Editing a minibinder against a Methanospirillum PKD domain-containing protein

The target is a PKD domain-containing protein from Methanospirillum, possibly just one domain of it. The site is a patch of beta strands and neighboring loops, with an exposed strand edge that a binder can pair with.

Target sequence: MQPPHVTGYSTTPFEISPGVNDTAPLVPQKPVTINATANDWGNIVPTGNSSYQSYTNQTFITQSKPGADLTDVVVDSASKGNIPSWTFTDLTENHDIETIGNPAPGQVHVFFTASQRYGEKPLTVAFSSEQSFGSPTSWYWQFGDGCTNTTQNPIHTYESPGTYTVSLRASNGKTGGYSAWNNYITVTDG

Starting 64-residue minibinder: MEEKLINLLLKPEKEVFIKIEDVTEEEFDEIIDLLREIFGEKPIKNMRAYYKDGKLFIQIKFID

Modelled complex:
């Protein structure tokens, strides 16, 4: 046996690109995860809970949805305010980032609910649009059976079996919104 | 307008976003009524829209 030559008196015969540190660990570095989310009014790119290589940088673009304002970006439970992006540098830990938007003041966004969506004829349903934004002053419901209504929270009775698309348009005089749900109400013969 | 809308509604994606400019309030109703007539013939789950400053923004979600 020859301790040969250890011509390996080069300080790094076995780890060798000149000008490159070949002593990097043989075990891959543990990846980190970043959970990027937004509320209903915010947007973030990239989105989702994803894995990234340790010791890299990762940038997130933080925005609002159309018709909304960006209010805050929360990074690891700490508010950063209304900022357009966030970069995590030299990743060594898992992180969370959330964008928080709010509906733009005065912009109507329509939401509606129903007391029930399924039942035997005649089916009486109480609809509500109280969760809508933008302070609407006018409403136009279409119940899908040819009937309509112009109040904020109508009560409507379906007389025939079928499935019905329900829609609501609302306005405050300057902005408006609309929502429709296909097959929102199902009425049976009994 | 109708041709562009039809092409977008035939798109195979789960969700489409449409922006239409220079829309009057009367045209908003007409566009919404047209979309409402189409709904029951397509695999559309829901549609949402909002209108501001002559612009109409529409989001359509399809059934998977």
């Amino acid at each position: 046996m020859q301790p040969p030559h250890v011509t390996g008196y080069s300080t790094t015969p076995f780890e060798i690109s000149p000008g490159v540190n070949d002593t990097a660990p043989l075990v891959p570095q543990k990846p980190v995860t970043i959970n990027a989310t937004a509320n209903d009014w915010g947007n973030i790119v990239p989105t989702g809970n994803s894995s990234y290589q340790s010791y890299t940088n990762q940038t997130f673009i933080t925005q609002s949805k159309p018709g909304a304002d960006l209010t805050d970006v929360v990074v690891d439970s700490a508010s950063k305010g209304n900022i357009p992006s966030w970069t995590f540098t030299d990743l060594t830990e898992n992180h969370d980032i959330e964008t928080i938007g709010n509906p733009a003041p005065g912009q109507v966004h329509v939401f509606f609910t129903a007391s029930q969506r399924y039942g035997e004829k005649p089916l009486t349903v109480a609809f509500s649009s109280e969760q809508s934004f933008g302070s609407p002053t006018s409403w136009y419901w279409q119940f899908g059976d040819g009937c309509t209504n112009t109040t904020q929270n109508p009560i409507h009775t379906y007389e025939s079996p079928g499935t019905y698309t329900v829609s609501l348009r609302a306005s405050n005089g300057k902005t408006g919104g609309y929502s429709a749900w296909n097959n929102y109400i199902t009425v049976t013969d009994g | 307008m109708e041709e562009k809308l039809i092409n977008l509604l035939l798109k195979p994606e789960k969700e489409v976003f449409i922006k239409i400019e220079d829309v009057t309030e009367e045209e908003f109703d007409e566009i919404i009524d047209l979309l409402r007539e189409i709904f029951g013939e397509k695999p559309i789950k829901n549609m949402r829209a909002y209108y501001k400053d002559g612009k109409l923004f529409i989001q359509i979600k399809f059934i998977d």

Nothing here is measured: the structures and binding outcomes are all computed predictions.

At the start, the binder's second strand runs alongside the target's Gly176 to Asn182, held by backbone hydrogen bonds from binder residues Lys45, Met47, Ala49 and Tyr51. On the binder's second helix, Glu25 and Asp29 form salt bridges with target Arg169, while Phe28 and Ile32 rest against target Tyr178. Each variant is built on the running best, initially this design, and edits always refer to binder residues.

Threonine in place of Lys52 makes predicted binding stronger. The lysine, on the second strand, lies against target Thr175, whereas the threonine only grazes target Gln107 and Thr175, and binder Ala49 loses its packing against target Tyr178. These contacts don't explain a gain. Beta-branched threonine generally suits strands, which might help, but that is a guess. This variant becomes the running best.

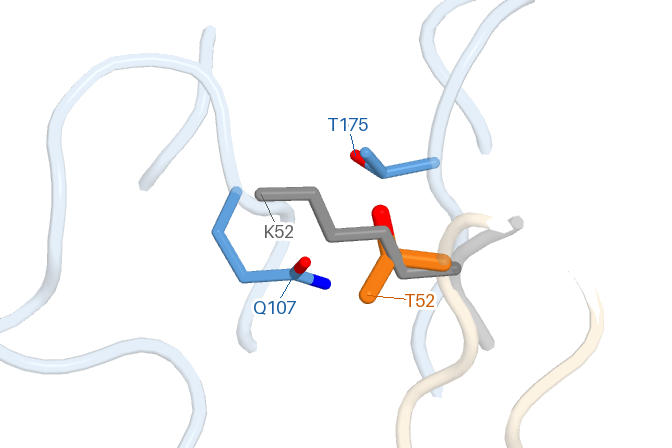
Threonine in place of Lys52 near target Gln107 and Thr175, with the old side chain gray, the new one orange and target residues blue. In every panel, a dashed line is a polar contact in that particular model; only those that persist from model to model count as bonds in the text.

The variant with arginine in place of Ile32, valine in place of Ala49 and phenylalanine in place of Tyr50 is predicted to engage the target far less strongly than the running best does. Beforehand, binder Ile32 leans on target Tyr178, binder Ala49 pairs with that residue's backbone, and binder Tyr50 hydrogen bonds to the backbone of target Pro66. Afterward, the binder cannot be placed reliably. Larger side chains may crowd target Tyr178, and phenylalanine lacks tyrosine's hydrogen-bonding hydroxyl, but the blame can't be divided. The edits are dropped.

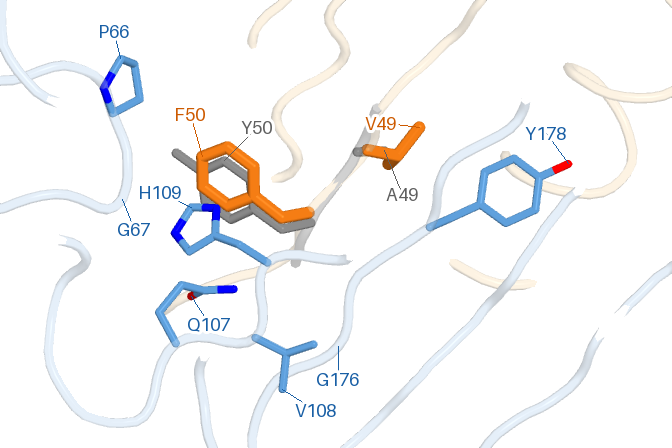
Phenylalanine in place of Tyr50 and valine in place of Ala49, with target Pro66, Gly67, Gln107, His109 and Tyr178.

Honestly, the variant with lysine in place of Phe28, serine in place of Ala49 and glycine in place of Phe57 looks like a wash in the predictions. Binder Lys28 gives up the ring's packing against target Arg169 and Tyr178, and Gly57, on the binder's third strand, hardly reaches target Pro66, where the phenylalanine sat. Binder Ser49 keeps the backbone pairing and nestles against target Tyr178. The binder shifts, bringing its Phe17 to target Pro66 and its Lys19 to the backbone of target Ser64, while its Tyr50 loses the bond to Pro66. Gains may offset losses, and the running best stays.

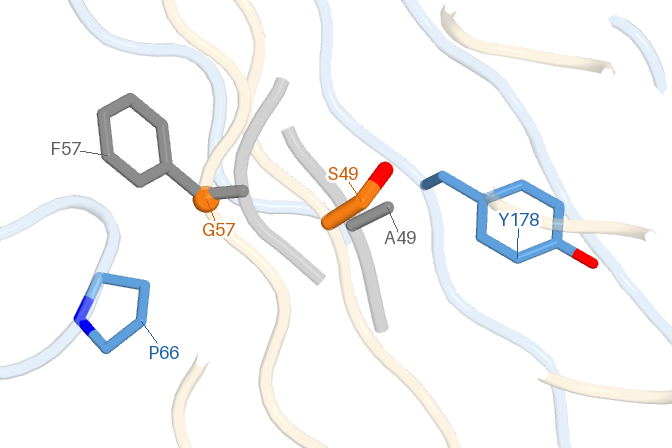
Serine in place of Ala49 and glycine in place of Phe57, with target Pro66 and Tyr178.

With histidine in place of Arg36 and glutamine in place of Ala49, predicted binding trails that of the running best by a wide margin. In the running best, helix residue Arg36 hydrogen bonds to target Asn182 and binder Ala49 pairs with target Tyr178. The variant has no dependable bound arrangement and is discarded. Both valine and glutamine at binder position 49 have now accompanied a collapse, while serine has not. I suspect that only a small side chain fits there, though none is tested alone.

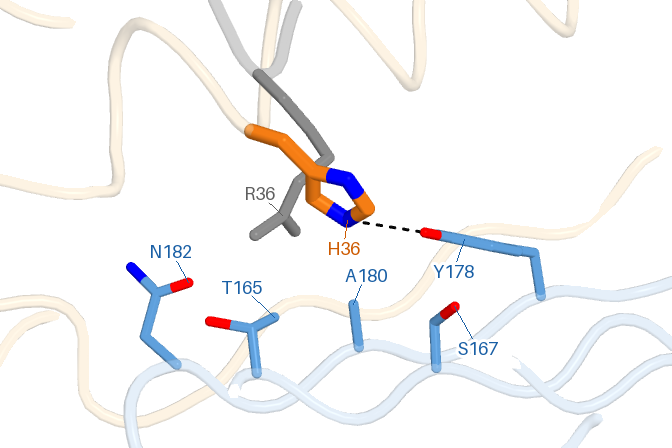
Histidine in place of Arg36, with target Thr165, Ser167, Tyr178 and Asn182.

Putting aspartate in place of Phe17, asparagine in place of Asp29 and glutamine in place of Tyr51 renders the modelled binder less sticky toward the target. Binder position 17, on the first strand, has no consistent contact either way. Binder Gln51 preserves the backbone pairing with target Gly176 and adds a backbone hydrogen bond to target Gln107, while binder Tyr50 slips off target Gly67. Neutral Asn29 on the binder loses the salt bridge to target Arg169 and scarcely meets it. That lost charge pair is a plausible cause, though not an isolated one. Nothing is kept.

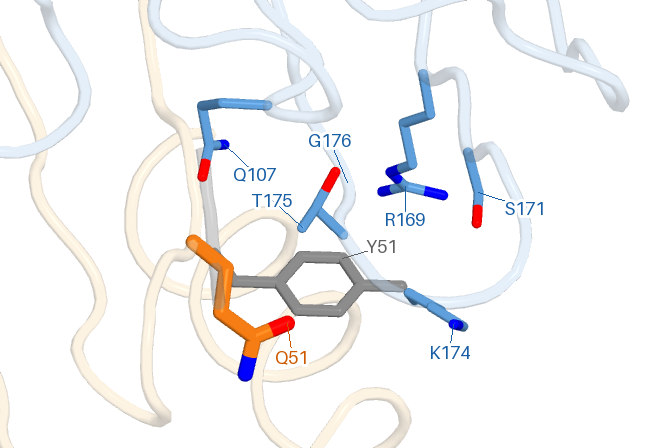
Glutamine in place of Tyr51, with target Gln107, Arg169, Thr175 and Gly176.

Taken alone, glycine in place of Lys14 is expected to leave binding about as tight as in the running best. Neither residue at this loop position holds on to the target, which probably explains the indifference. The binder moves and its Ala49 regains packing against target Tyr178, to no clear benefit. The lysine stays.

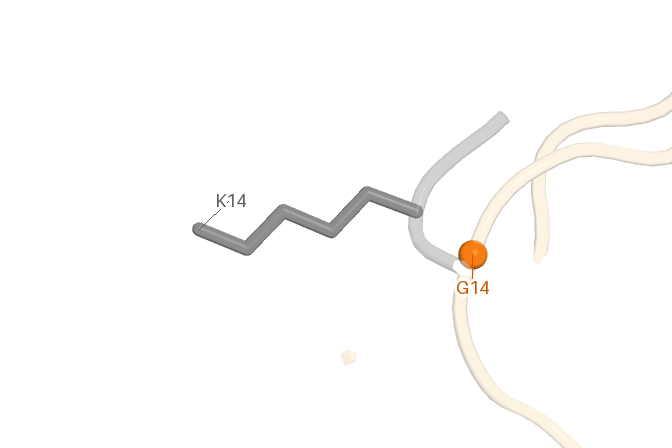
Glycine in place of Lys14, with no target residue near enough to draw.

Lysine in place of Arg36 makes predicted binding essentially no different. The positive charge remains, while the hydrogen bond moves from target Asn182 to target Tyr178. Binder Phe28 picks up target Gly177 and binder Tyr51 gains a backbone hydrogen bond to target Gln107, but binder Tyr50 leaves target Gly67. Arginine seems to offer nothing here that lysine can't match, and the running best is unchanged.

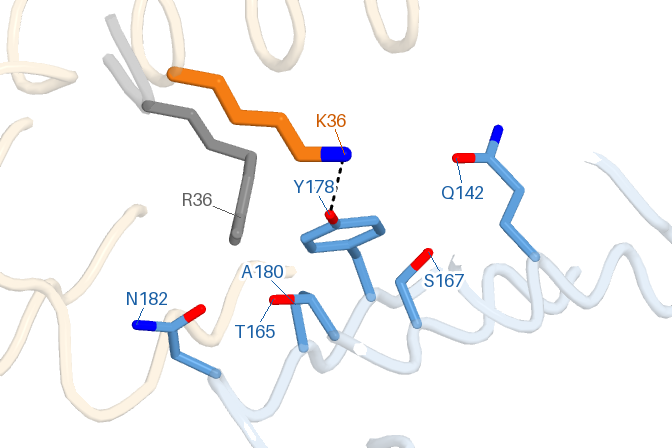
Lysine in place of Arg36, with target Gln142, Tyr178 and Asn182.

The variant with valine in place of Phe28, lysine in place of Arg36 and alanine in place of Ile44 is computed to engage the target less strongly than the running best does. The binder repositions, its Val28 fails to replace the ring against target Arg169 and Tyr178, and its Lys36 merely brushes Tyr178. Ala44, in a binder loop, retains the backbone bond to target Asn182 but loses isoleucine's packing. Since the lysine alone is neutral, suspicion falls on the smaller side chains, although an earlier combination does tolerate losing Phe28. These edits are set aside.

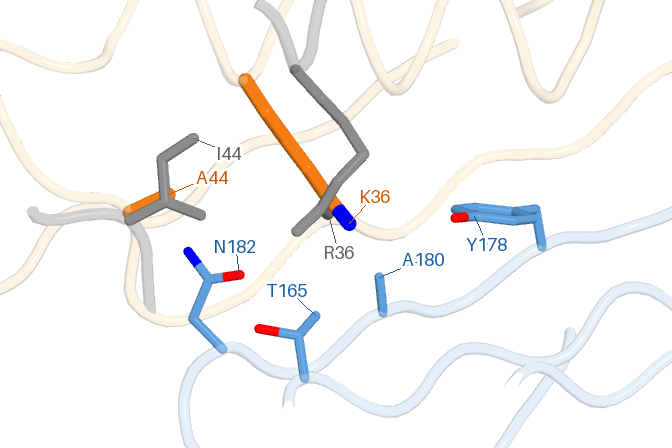
Lysine in place of Arg36 and alanine in place of Ile44, with target Thr165, Tyr178, Ala180 and Asn182.

The variant with serine in place of Ile32 and glutamate in place of Lys45 honestly looks like an improvement in predicted binding. Binder Ser32 still touches target Tyr178 and adds a hydrogen bond to target Arg169, something isoleucine's hydrocarbon side chain cannot offer. Nearby, binder Phe28 gains packing against target Gly176 and Gly177, and binder Asp29 adds a backbone bond to Arg169. Binder Glu45 loses lysine's packing against target Trp181 but stays paired with target Asn182. My inference is that the helix sits more snugly, though either edit could contribute. Both are carried forward.

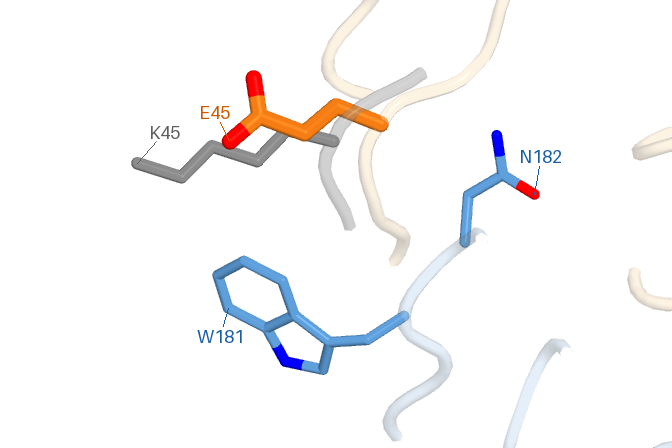
Glutamate in place of Lys45, with target Trp181 and Asn182.

With serine in place of Arg48, computed binding resembles that of the running best. The long arginine reaches from the binder's second strand to target Phe111, while serine only skims target Tyr178 and Ser179. That packing appears dispensable in this setting, but removing it gains nothing, so arginine remains.

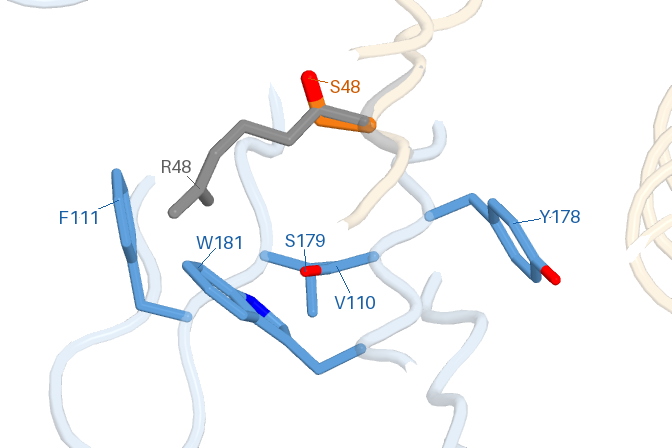
Serine in place of Arg48, with target Phe111, Tyr178 and Ser179.

Phenylalanine in place of Leu35, glutamine in place of Arg36 and glutamate in place of Arg48 together render the modelled binder hardly more or less sticky. Binder Phe35 rests on target Tyr178 as leucine does. Binder Arg36, which by now contacts target Gln142, Thr165 and Ser167, gives way to a glutamine bonded just to Gln142, and binder Glu48 loses target Phe111. As the binder shifts, its Ile31 takes over from its Ser32 against target Tyr178, and Ser32 meets target Tyr140. The hydrogen bond from binder Glu25 to target Ser171 disappears, as does the salt bridge from binder Asp33 to target Arg169. It looks like an even trade and isn't adopted.

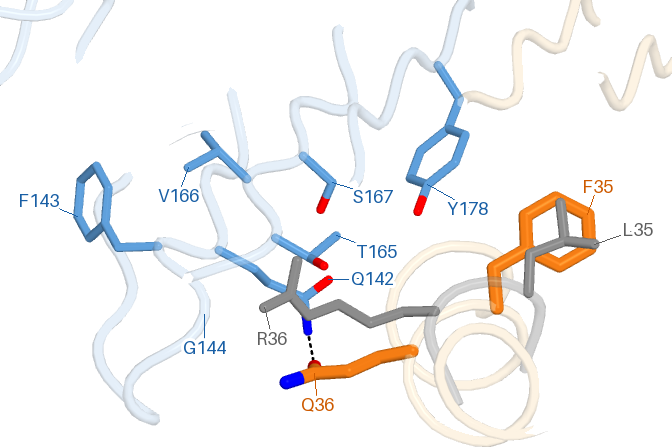
Glutamine in place of Arg36 and phenylalanine in place of Leu35, with target Gln142, Thr165, Ser167 and Tyr178.

Taken as a whole, the variant with serine in place of Arg36 and histidine in place of Ile63 is expected to bind less tightly than the running best. Binder Ser36 hydrogen bonds to target Gln142, Ser167 and Tyr178 but lacks arginine's packing, and binder loop position 63 loses its faint touch on target Asn182. Farther off, binder Glu25 lets go of target Ser171, and binder Tyr50 loses its bond to target Pro66 and its packing against target Gly67. Those losses may outweigh the attractive local network. Neither edit is kept.

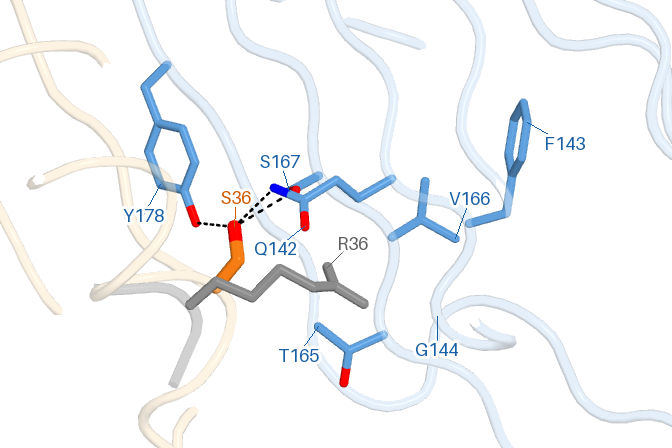
Serine in place of Arg36, with target Gln142, Thr165, Ser167 and Tyr178.

Alanine in place of Ser32 with serine in place of Asn46 makes predicted binding weaker. Binder strand position 46 lies against target Trp181 either way. Binder Ala32 still meets target Tyr178 but has no hydroxyl for target Arg169. Binder Asp29 also loses its backbone bond to Arg169, and binder Leu35 comes away from Tyr178. This suggests that serine at position 32 offers more than small size, although the other edit can't be cleared. The running best stands.

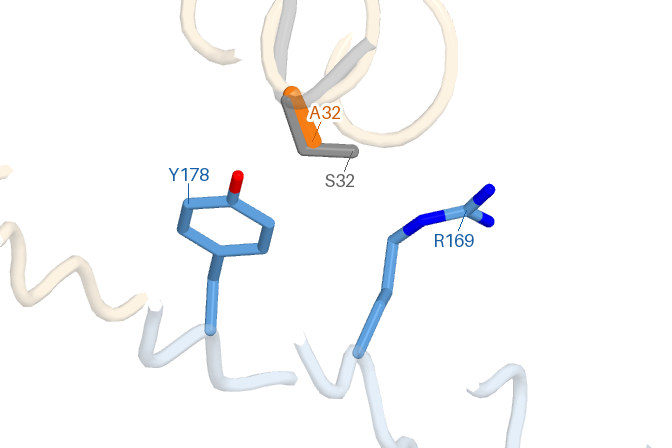
Alanine in place of Ser32, with the old binder overlaid on the new pose beside target Arg169 and Tyr178.

The variant with aspartate in place of Arg36, lysine in place of Thr52 and aspartate in place of Phe57 is predicted to engage the target more strongly than the running best does. Binder Asp36 hydrogen bonds to target Gln142, Ser167 and Tyr178, whose amide and hydroxyl groups suit a carboxylate, and it presses against Tyr178 too. Serine reaches the same partners in a losing variant, so those bonds alone are no guarantee. The restored binder Lys52 lies along target Thr175 and now also bonds to the backbone of target Pro105, so its value may depend on context. Binder Asp57 mostly withdraws from target Pro66, which gains packing from binder Phe17 but loses its bond to binder Tyr50. Binder Phe39 meets target Trp181, and binder Arg48 bonds to target Ser179. The edits share the credit and all are kept.

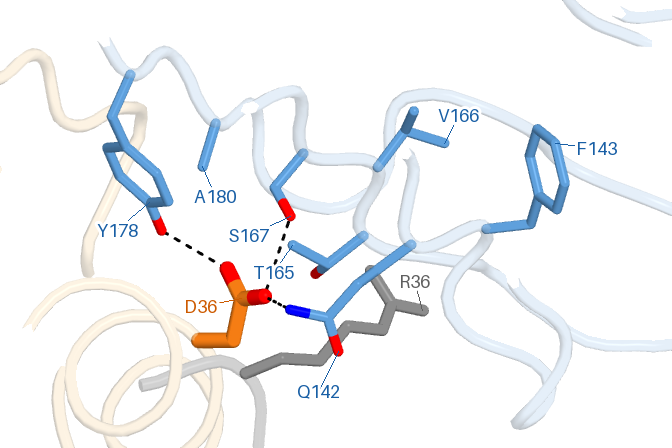
Aspartate in place of Arg36, with target Gln142, Thr165, Ser167 and Tyr178.

Honestly, phenylalanine in place of Tyr51 looks like a wash for predicted binding. Both residues pair with the backbone of target Gly176 and sit against it, and phenylalanine also contacts target Thr175. The hydroxyl seems to matter little here, and tyrosine stays.

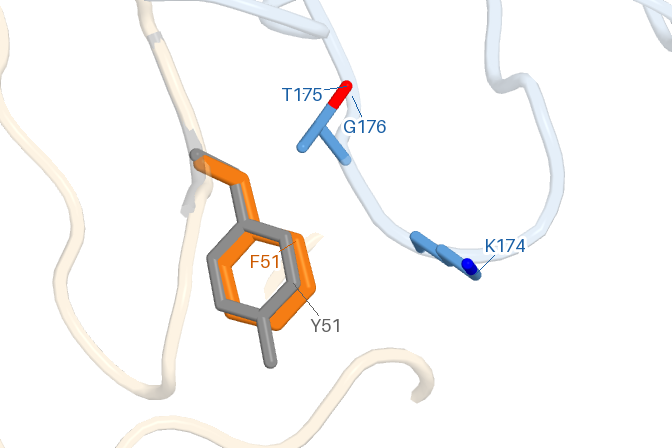
Phenylalanine in place of Tyr51, with target Lys174, Thr175 and Gly176.

The best design overall carries serine in place of Ile32, aspartate in place of Arg36, glutamate in place of Lys45 and aspartate in place of Phe57, with position 52 back at lysine.

Final sequence: MEEKLINLLLKPEKEVFIKIEDVTEEEFDEISDLLDEIFGEKPIENMRAYYKDGKLDIQIKFID

It is predicted to bind far better than the start, with a confidently modelled interface. That model also has the binder's first strand pairing with the target's N-terminal strand: binder Phe17 with target Ser10, binder Lys19 with target Thr7 and Gly8, and binder Glu21 with target His5. No single edit can be tied to that pairing.

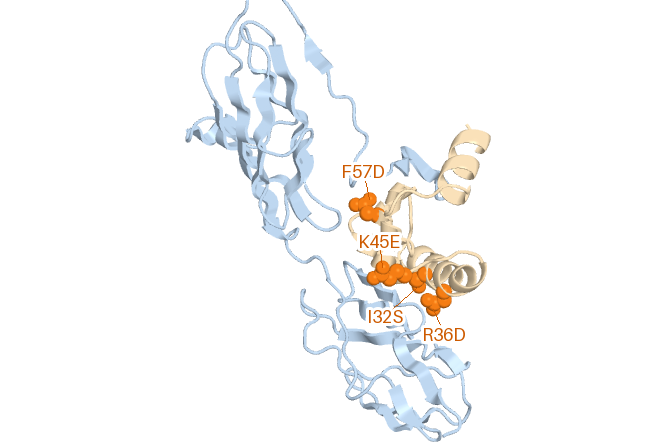
The whole final complex, with the target pale blue, the binder pale orange and side chains that differ from the start as orange spheres.

So what the predictions favor is a binder strand, here positions 45 to 51, paired with the target's Gly176 to Asn182. Side chains at binder positions 45, 48 and 51 have some latitude, while position 49 appears to need something small, such as alanine or serine. Tyrosine at binder position 50 covers target Pro66, Gly67, Gln107 and His109, though its hydrogen bond isn't essential.

On the binder's helix, the predictions favor acidic Asp29 and Asp33 and a small, polar Ser32 around target Arg169, with hydrophobic Phe28 and Leu35 against target Tyr178. Binder position 36 accepts several polar side chains, and the best combination points an aspartate at target Gln142, Ser167 and Tyr178. The things to avoid, all inferred from combined edits, are bulk at binder position 49, neutralizing Asp29, removing the Ser32 hydroxyl, and shrinking Phe28 and Ile44 together.